Mutations in a minibinder against a cupin

The target is a cupin from Dehalogenimonas etheniformans.

Target sequence: MTNEILHKSFKTPDQTMTPPNTKVEIVKLGDYTFTKYTFQPGWRWSKDIKPIMKTDFDQVPHVAYQISGRMVIKLAQGKEVEVGPDEPNIVPAGHDAWVIGNEPAVYLTVEMGTKG

Starting binder sequence: GMKKFLEEMLKIAEEHKDDYLKFVNEAKKYIKKQPNLSEEEKKAGRNILLVVHYQGVESGIKEIKELLEKQ

This is the structural model for those sequences.
């Protein structure tokens, strides 16, 4: 832990990745990782990401904030929630998700620690 | 070729299995230094980095080893 104000900009991310229909921008600030996802219209985790991850559902829990656009998040148990702009959300492991509408969805997550 | 590419990616992953951003940084440096990667090698690299982002470096090591078994 530091007694300094830490800040960065997603204009200069520490890493960028471009999986199908997705832009992933990552900044690390101390022990926290901030990830900004831009999902294109028609994006769905089970269509675009699952073939790479090879799990039935997204197993990554999210502490998140919807910056723009709209998405449905569906738990493996069947419960669905639609999230839209300016909405924080906490999503447990074991979910699918997809963009609704014709606009990109921009989604920010925060996590602590490493993905070792 | 693909086997050498995957062996170097595996080496980098094992060296940095406790910090995925260090792995991603070093893997991208390695990829950037390779002048003649095939499209298949580039795709494998992108998929490995995505697996690491979502599931951690140990899952990336598993993916690399599975790809090596196919060579």
């Amino acid at each position: 832990m530091t007694n300094e104000i830490l800040h960065k900009s997603f204009k200069t991310p520490d890493q960028t990745m471009t999986p199908p229909n997705t832009k992933v921008e990552i900044v690390k600030l101390g022990d926290y990782t901030f990830t900004k996802y831009t999902f294109q219209p028609g994006w769905r985790w089970s269509k675009d990401i699952k073939p790479i991850m090879k799990t039935d559902f997204d197993q990554v829990p999210h502490v998140a904030y919807q910056i723009s656009g709209r998405m449905v998040i569906k738990l493996a148990q069947g419960k669905e929630v639609e999230v839209g702009p300016d909405e924080p959300n906490i999503v447990p492991a074991g979910h699918d998700a997809w963009v609704i509408g014709n606009e990109p969805a921009v989604y920010l997550t925060v996590e602590m620690g490493t993905k070792g | 070729g693909m086997k050498k590419f995957l062996e170097e990616m595996l080496k980098i992953a094992e060296e940095h299995k406790d910090d995925y951003l260090k792995f991603v940084n070093e893997a991208k440096k390695y990829i950037k230094k390779q002048p003649n990667l095939s499209e298949e090698e580039k795709k494998a690299g992108r998929n490995i980095l995505l697996v690491v982002h979502y599931q951690g470096v140990e899952s990336g090591i598993k993916e690399i080893k599975e790809l090596l078994e196919k060579q």

All structures here are computed, and every verdict on binding is a prediction drawn from the modeled interface rather than a measurement.

The first mutant combines E58H and E66S in helix 4 of the binder, where Glu58 only grazes the target's Gly116 and Glu66 has no lasting contact. The pair is predicted to destabilize the complex and is not kept. No reliable binding pose emerges. Losing negative charge near the target's Lys115 may matter, but the two mutations cannot be judged separately.

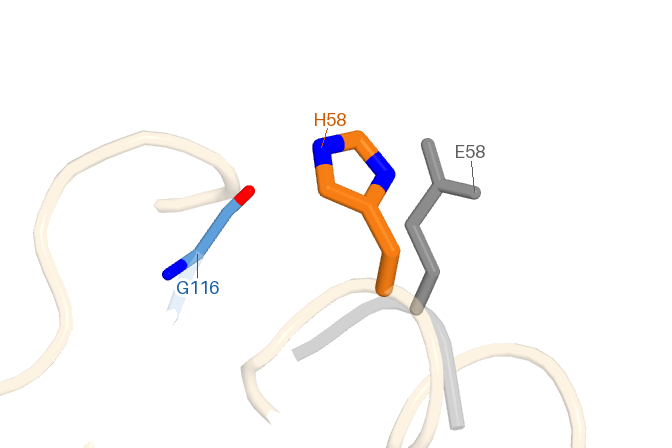
E58H beside the target's Gly116, with the old side chain in gray, the new one in orange and the target in blue. Each close-up shows one of several predicted models, with close polar atoms joined by dashes; some don't hold up in repeat predictions, and the text doesn't count them.

N47K and L49F change helix 3, where the binder's Asn47 rests against the target's Ile52 and Leu49 brushes its Met17. This mutant is also predicted to destabilize the complex, so the starting design stands. Its placement on the target is uncertain, leaving no contacts to interpret. Either the added positive charge or the bulkier ring could be unwelcome.

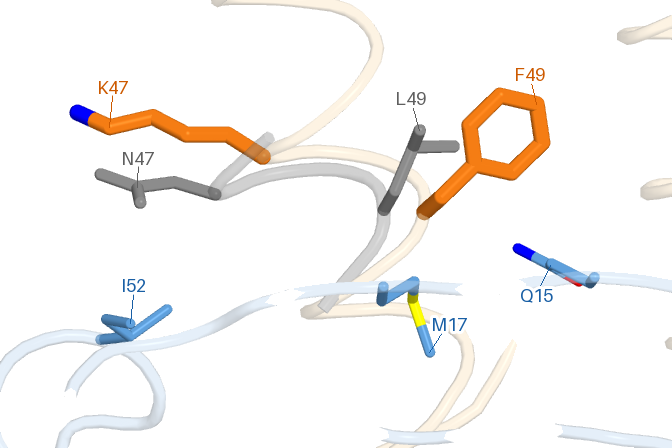
N47K and L49F with the target's Gln15, Met17 and Ile52.

The next mutant pairs Y20D in helix 2 with H53M in helix 3. The binder's Tyr20 lies against the target's Lys115. His53 packs against the target's Met17, Val24, Ile26 and Thr35, and hydrogen bonds to Tyr37 and Lys115, the latter also through the backbone. Predicted stability is essentially unchanged, and neither mutation is kept. Asp20 only skims target residues 114 to 116, and the new methionine retains just Met17. The binder's Leu50 also loses the target's Met53, and Val57 its backbone bond to Lys115. That so much can go at no net cost suggests that some of these contacts are worth little, or that one mutation offsets the other.

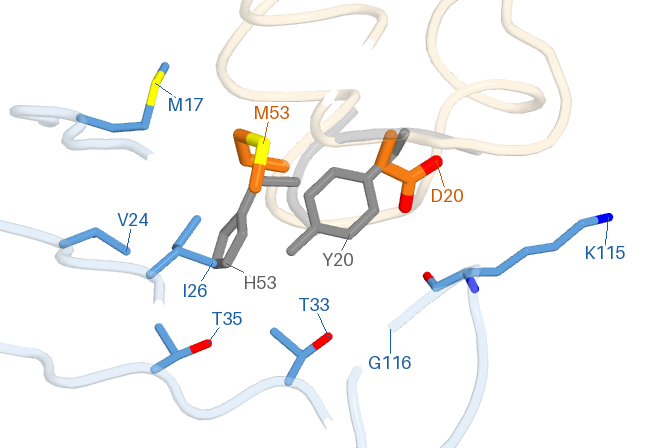
H53M and Y20D among target residues including Met17, Val24, Ile26, Thr35 and Lys115.

R46K and N47D alter neighbors in helix 3. The binder's Arg46 has no steady partner, while Asn47 touches the target's Ile52. Together they are predicted to stabilize the complex, and this mutant becomes the best design so far. Lys46 stays free of the target, Asp47 still touches Ile52, and His53 loses a hydrogen bond to the target's Lys115, so the contacts do not explain the gain. A negative charge may suit the lysine-bearing stretch around Ile52, which would fit the earlier result with Lys47, though neither substitution is tested alone.

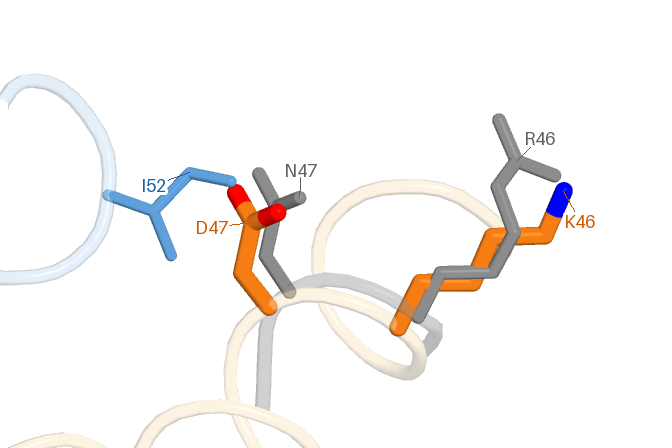
N47D and R46K near the target's Ile52.

In helix 2, N25E replaces an asparagine that hydrogen bonds to the target's Gln15. The mutation is predicted to destabilize the complex and is dropped. The model finds no dependable pose. Glutamate is longer than asparagine and cannot donate a side-chain hydrogen bond, and its charge may be repelled by the target's nearby Asp14.

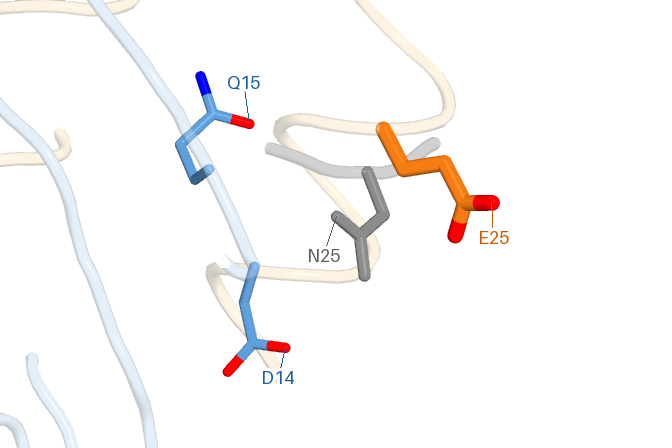
N25E next to the target's Asp14 and Gln15.

V24A and E63D shorten side chains in helices 2 and 4. The binder's Val24 packs against the target's Gln15 and Met17, and Glu63 forms a salt bridge with the target's Lys54. Relative to the best design so far, the pair is predicted to destabilize the complex, and it is set aside. Ala24 hardly reaches Gln15, and Asp63 gives up the salt bridge for a faint contact with the target's Ile52. The binder's Tyr20 gains a hydrogen bond to the target's Thr33, apparently too little to make up for the lost packing or charge pairing.

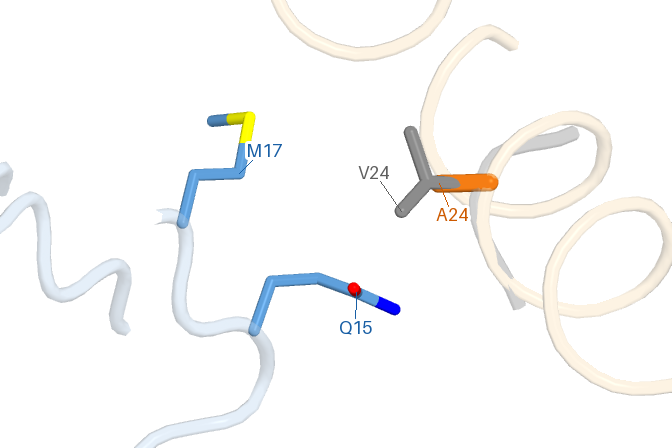
V24A opposite the target's Gln15 and Met17.

A27G removes a methyl group from helix 2, at a binder position with no stable target contact. It is predicted to stabilize the complex and is carried forward. Gly27 makes no contact either, so the interface offers no direct explanation. Glycine usually weakens a helix, but the space it frees might let the binder's helices settle differently.

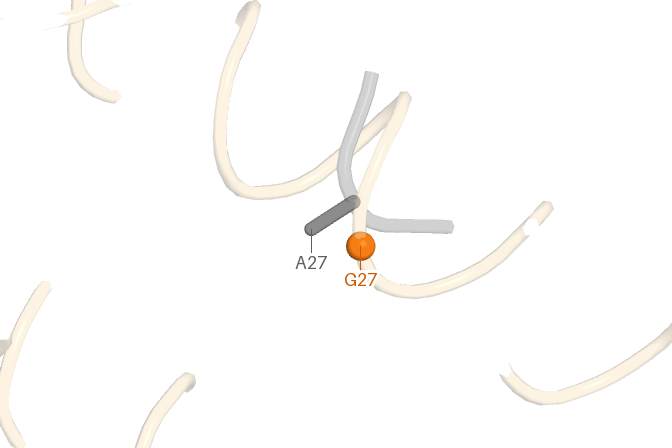
A27G, with no target residue near enough to be shown.

H53A trims the binder's histidine that packs against the target's Met17, Val24, Ile26 and Thr35 and hydrogen bonds to Tyr37. The mutation is predicted to stabilize the complex, giving a new best design so far. Ala53 keeps the Met17 contact and the backbone bond to the target's Lys115. The binder's Lys28 and Leu50 now reach Met17 too, and its Tyr54 exchanges the target's Val60 for the target's Val24. A small side chain probably lets the surrounding residues close in on the target's strands, which a methionine would be too large to allow.

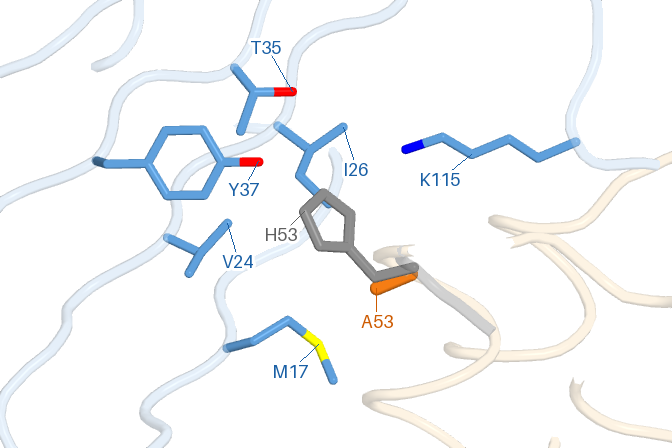
H53A facing the target's Met17, Val24, Ile26, Thr35, Tyr37 and Lys115.

V24A is then made by itself, again shortening the binder valine that sits on the target's Gln15 and Met17. It is predicted to destabilize the complex, and valine stays. Ala24 holds Gln15 but not Met17. The binder's Leu21 also leaves the target's Ile26, and its Tyr54 loses both the target's Val24 and a backbone bond to Lys115. The branched valine seems to fill a space that helps seat the neighboring residues.

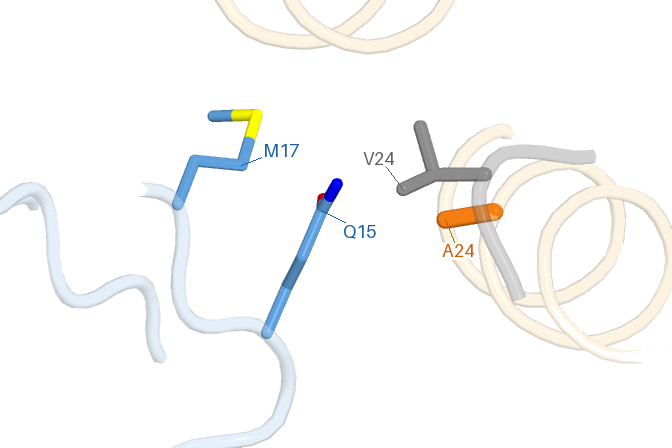
V24A with the target's Gln15 and Met17.

The next mutant carries K28R and Y54F. The binder's Lys28 packs against the target's Gln15 and Met17 and hydrogen bonds to Gln15 and the Thr16 backbone. Its Tyr54 lies on the target's Val24, Tyr37 and Met53, with a backbone bond to Lys115. Conservative as they are, these mutations are predicted to destabilize the complex strongly, and both are discarded. Phe54 keeps the tyrosine's contacts and adds the target's Ile49, whereas Arg28 retains only the bond to Gln15. The binder's Tyr20 and Leu21 also lose their holds on the target's Gly116 and Gln15, respectively. This points toward a poor fit of the broader arginine tip, although the missing hydroxyl may contribute.

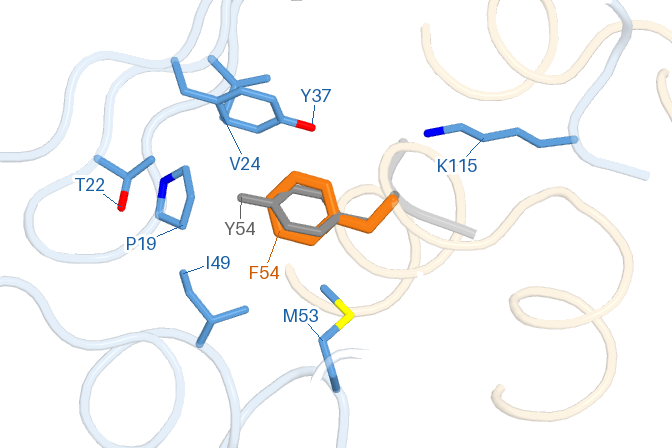
Y54F among target residues including Val24, Tyr37, Ile49, Met53 and Lys115.

E58R reverses the charge of a helix 4 residue that lightly touches the target's Lys115. A large destabilization of the complex is predicted, and Glu58 is retained. Arg58 packs against the target's Gly116, and the binder's Asp19 gains a salt bridge to the target's Lys28. However, the binder's Tyr20 loses its backbone bond to Gly116, and its Val24 and Lys28 come off the target's Met17. An acidic residue probably suits the neighborhood of Lys115, in keeping with the earlier mutant containing His58.

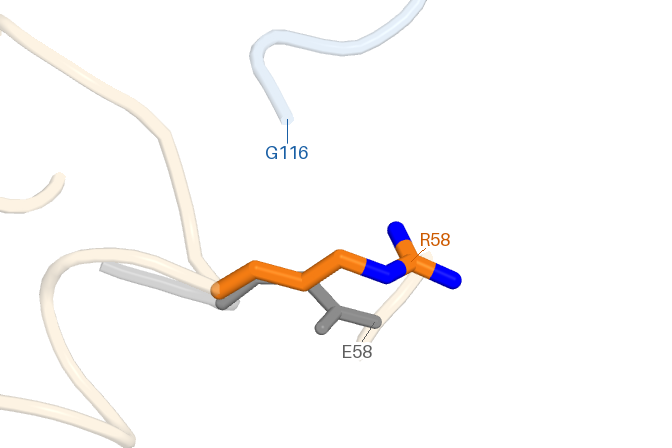
E58R beside the target's Gly116.

V24A is next combined with V57P. The binder's Val24 contacts the target's Gln15 and Met17, while Val57, in helix 4, touches Gly116 and shares a backbone hydrogen bond with Lys115. This mutant is predicted to destabilize the complex severely and is not adopted. Ala24 loses Met17, and Pro57 still touches Gly116 but loses the bond, probably because proline has no amide hydrogen to donate. The binder's Tyr54 picks up the target's Asp58 and Val60, while Tyr20, Leu21 and Lys28 of the binder all shed contacts. Since V24A alone is less damaging, the proline likely adds to the cost.

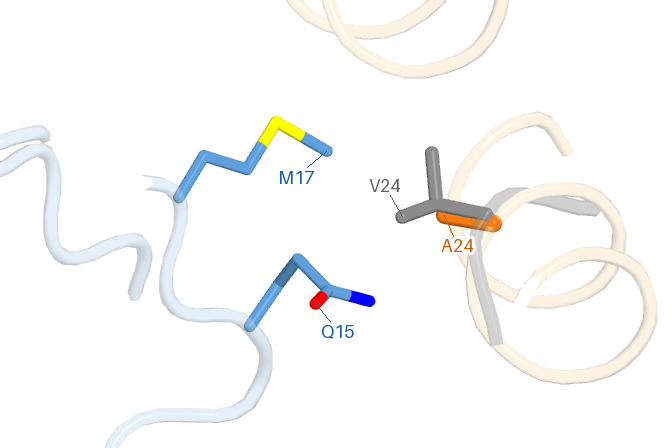
V24A near the target's Gln15 and Met17.

Another mutant joins V24A to E58R, replacing the binder's valine on the target's Gln15 and Met17 and its glutamate near Lys115. Here too the complex is predicted to be strongly destabilized, and the best design so far stands. Ala24 touches only Gln15, and Arg58 rests on the target's Gly116. The binder loses the bond from Tyr20 to Gly116, the packing of Leu21 on Ile26 and the bond from its Lys28 to Gln15. Each mutation is unfavorable alone, and neither appears to rescue the other.

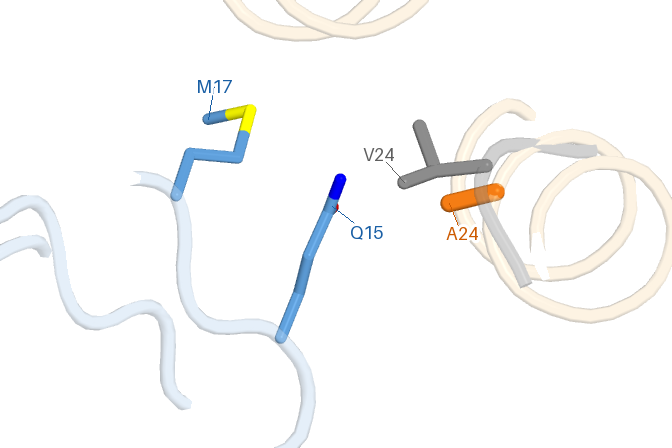
V24A across from the target's Gln15 and Met17.

D19G and A53G introduce glycines into a binder loop and helix 3. Asp19 makes a backbone hydrogen bond with the target's Gly116, and Ala53 touches the target's Met17 and bonds to Lys115 through its backbone. The pair is predicted to destabilize the complex greatly and is rejected. Gly19 is left with a glancing contact, and Gly53 keeps its bond but loses Met17. The binder's Lys28 no longer packs on Gln15 or Met17, nor Leu50 on the target's Met53. Position 53 may need at least a methyl group, though a looser loop could equally be responsible.

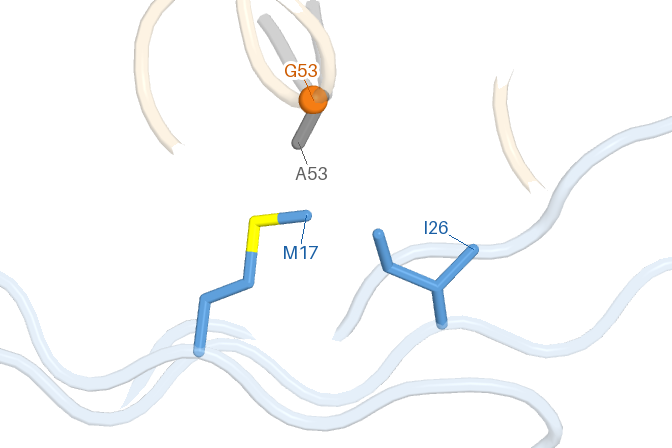
A53G beside the target's Met17 and Ile26.

Y54R replaces the binder tyrosine that lies on the target's Val24, Tyr37 and Met53. It is predicted to destabilize the complex sharply and is not carried forward. No trustworthy pose is obtained. A charged guanidinium group is probably hard to accommodate in this largely hydrophobic patch, especially with the target's Lys115 close by.

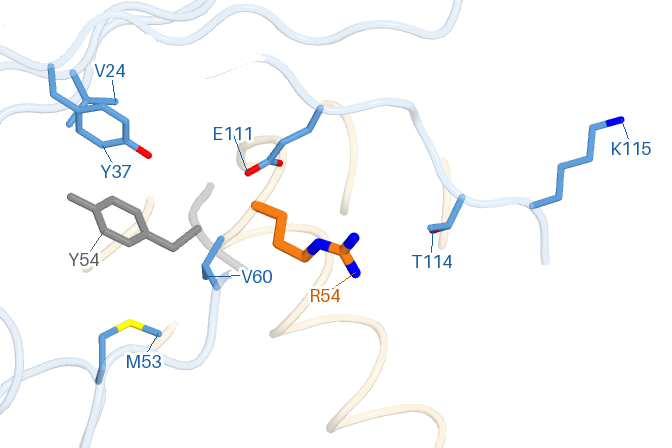
Y54R among target residues including Val24, Tyr37, Met53, Val60 and Lys115.

Y54I changes the same tyrosine, with its packing on the target's Val24, Tyr37 and Met53, and is accompanied by E63D at the binder's salt bridge to the target's Lys54. This mutant is predicted to stabilize the complex, and both mutations are kept. Ile54 touches only Tyr37 and Met53, without the backbone bond to Lys115, and Asp63 has no regular partner. The binder's Leu21 gains the target's Asp14, while Val51 and Val57 lose the target's Met53 and Gly116, respectively. These contacts do not account for the gain. A compact hydrophobic residue may fit better than a ring or a charge, but the effect of Y54I is not separated from that of E63D.

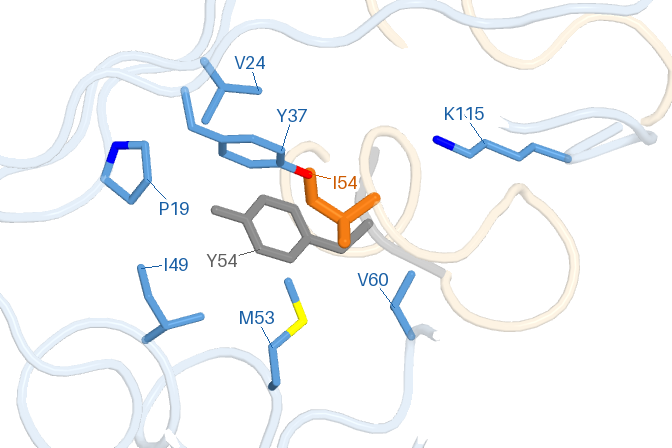
Y54I among target residues including Val24, Tyr37, Ile49, Met53 and Lys115.

That mutant is the best design overall. It carries A27G, R46K, N47D, H53A, Y54I and E63D, has a confidently modeled interface, and is predicted to form a far more stable complex than the starting design.

Final binder sequence: GMKKFLEEMLKIAEEHKDDYLKFVNEGKKYIKKQPNLSEEEKKAGKDILLVVAIQGVESGIKDIKELLEKQ

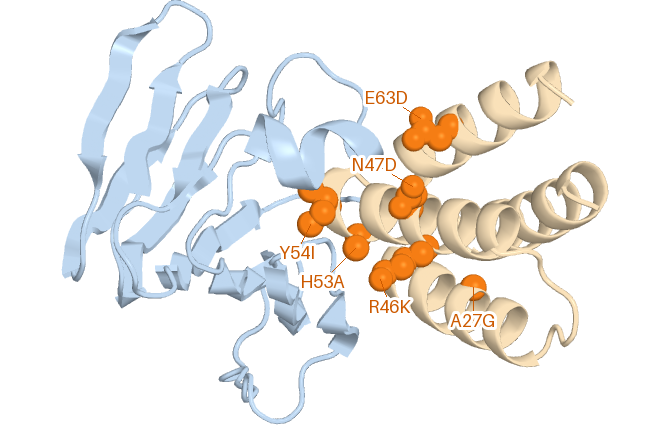
The final complex, with the target in pale blue, the binder in pale orange and the side chains that differ from the start as orange spheres.

On this target, the predictions favor close packing against the strand from Asp14 to Met17. Helix 2 of the binder supplies it through the hydrophobic Leu21 and Val24 and through Lys28, which also hydrogen bonds to Gln15 and Thr16. Helix 3 does best with a small alanine at position 53 facing Met17, and with the aliphatic Leu50 and Ile54 covering the target's Pro19, Tyr37, Ile52 and Met53. The binder's Tyr20, Ala53 and Val57 hold the target's Lys115 and Gly116 by backbone hydrogen bonds. The modeling also favors acidic residues at binder positions 47 and 58 and glycine at 27, while the salt bridge from position 63 appears dispensable.

The predictions argue against alanine at binder position 24, glutamate at 25 and arginine at 54 or 58. Lysine at 47, arginine at 28, glycine at 19 or 53 and proline at 57 are also suspect, although each is seen only alongside another mutation.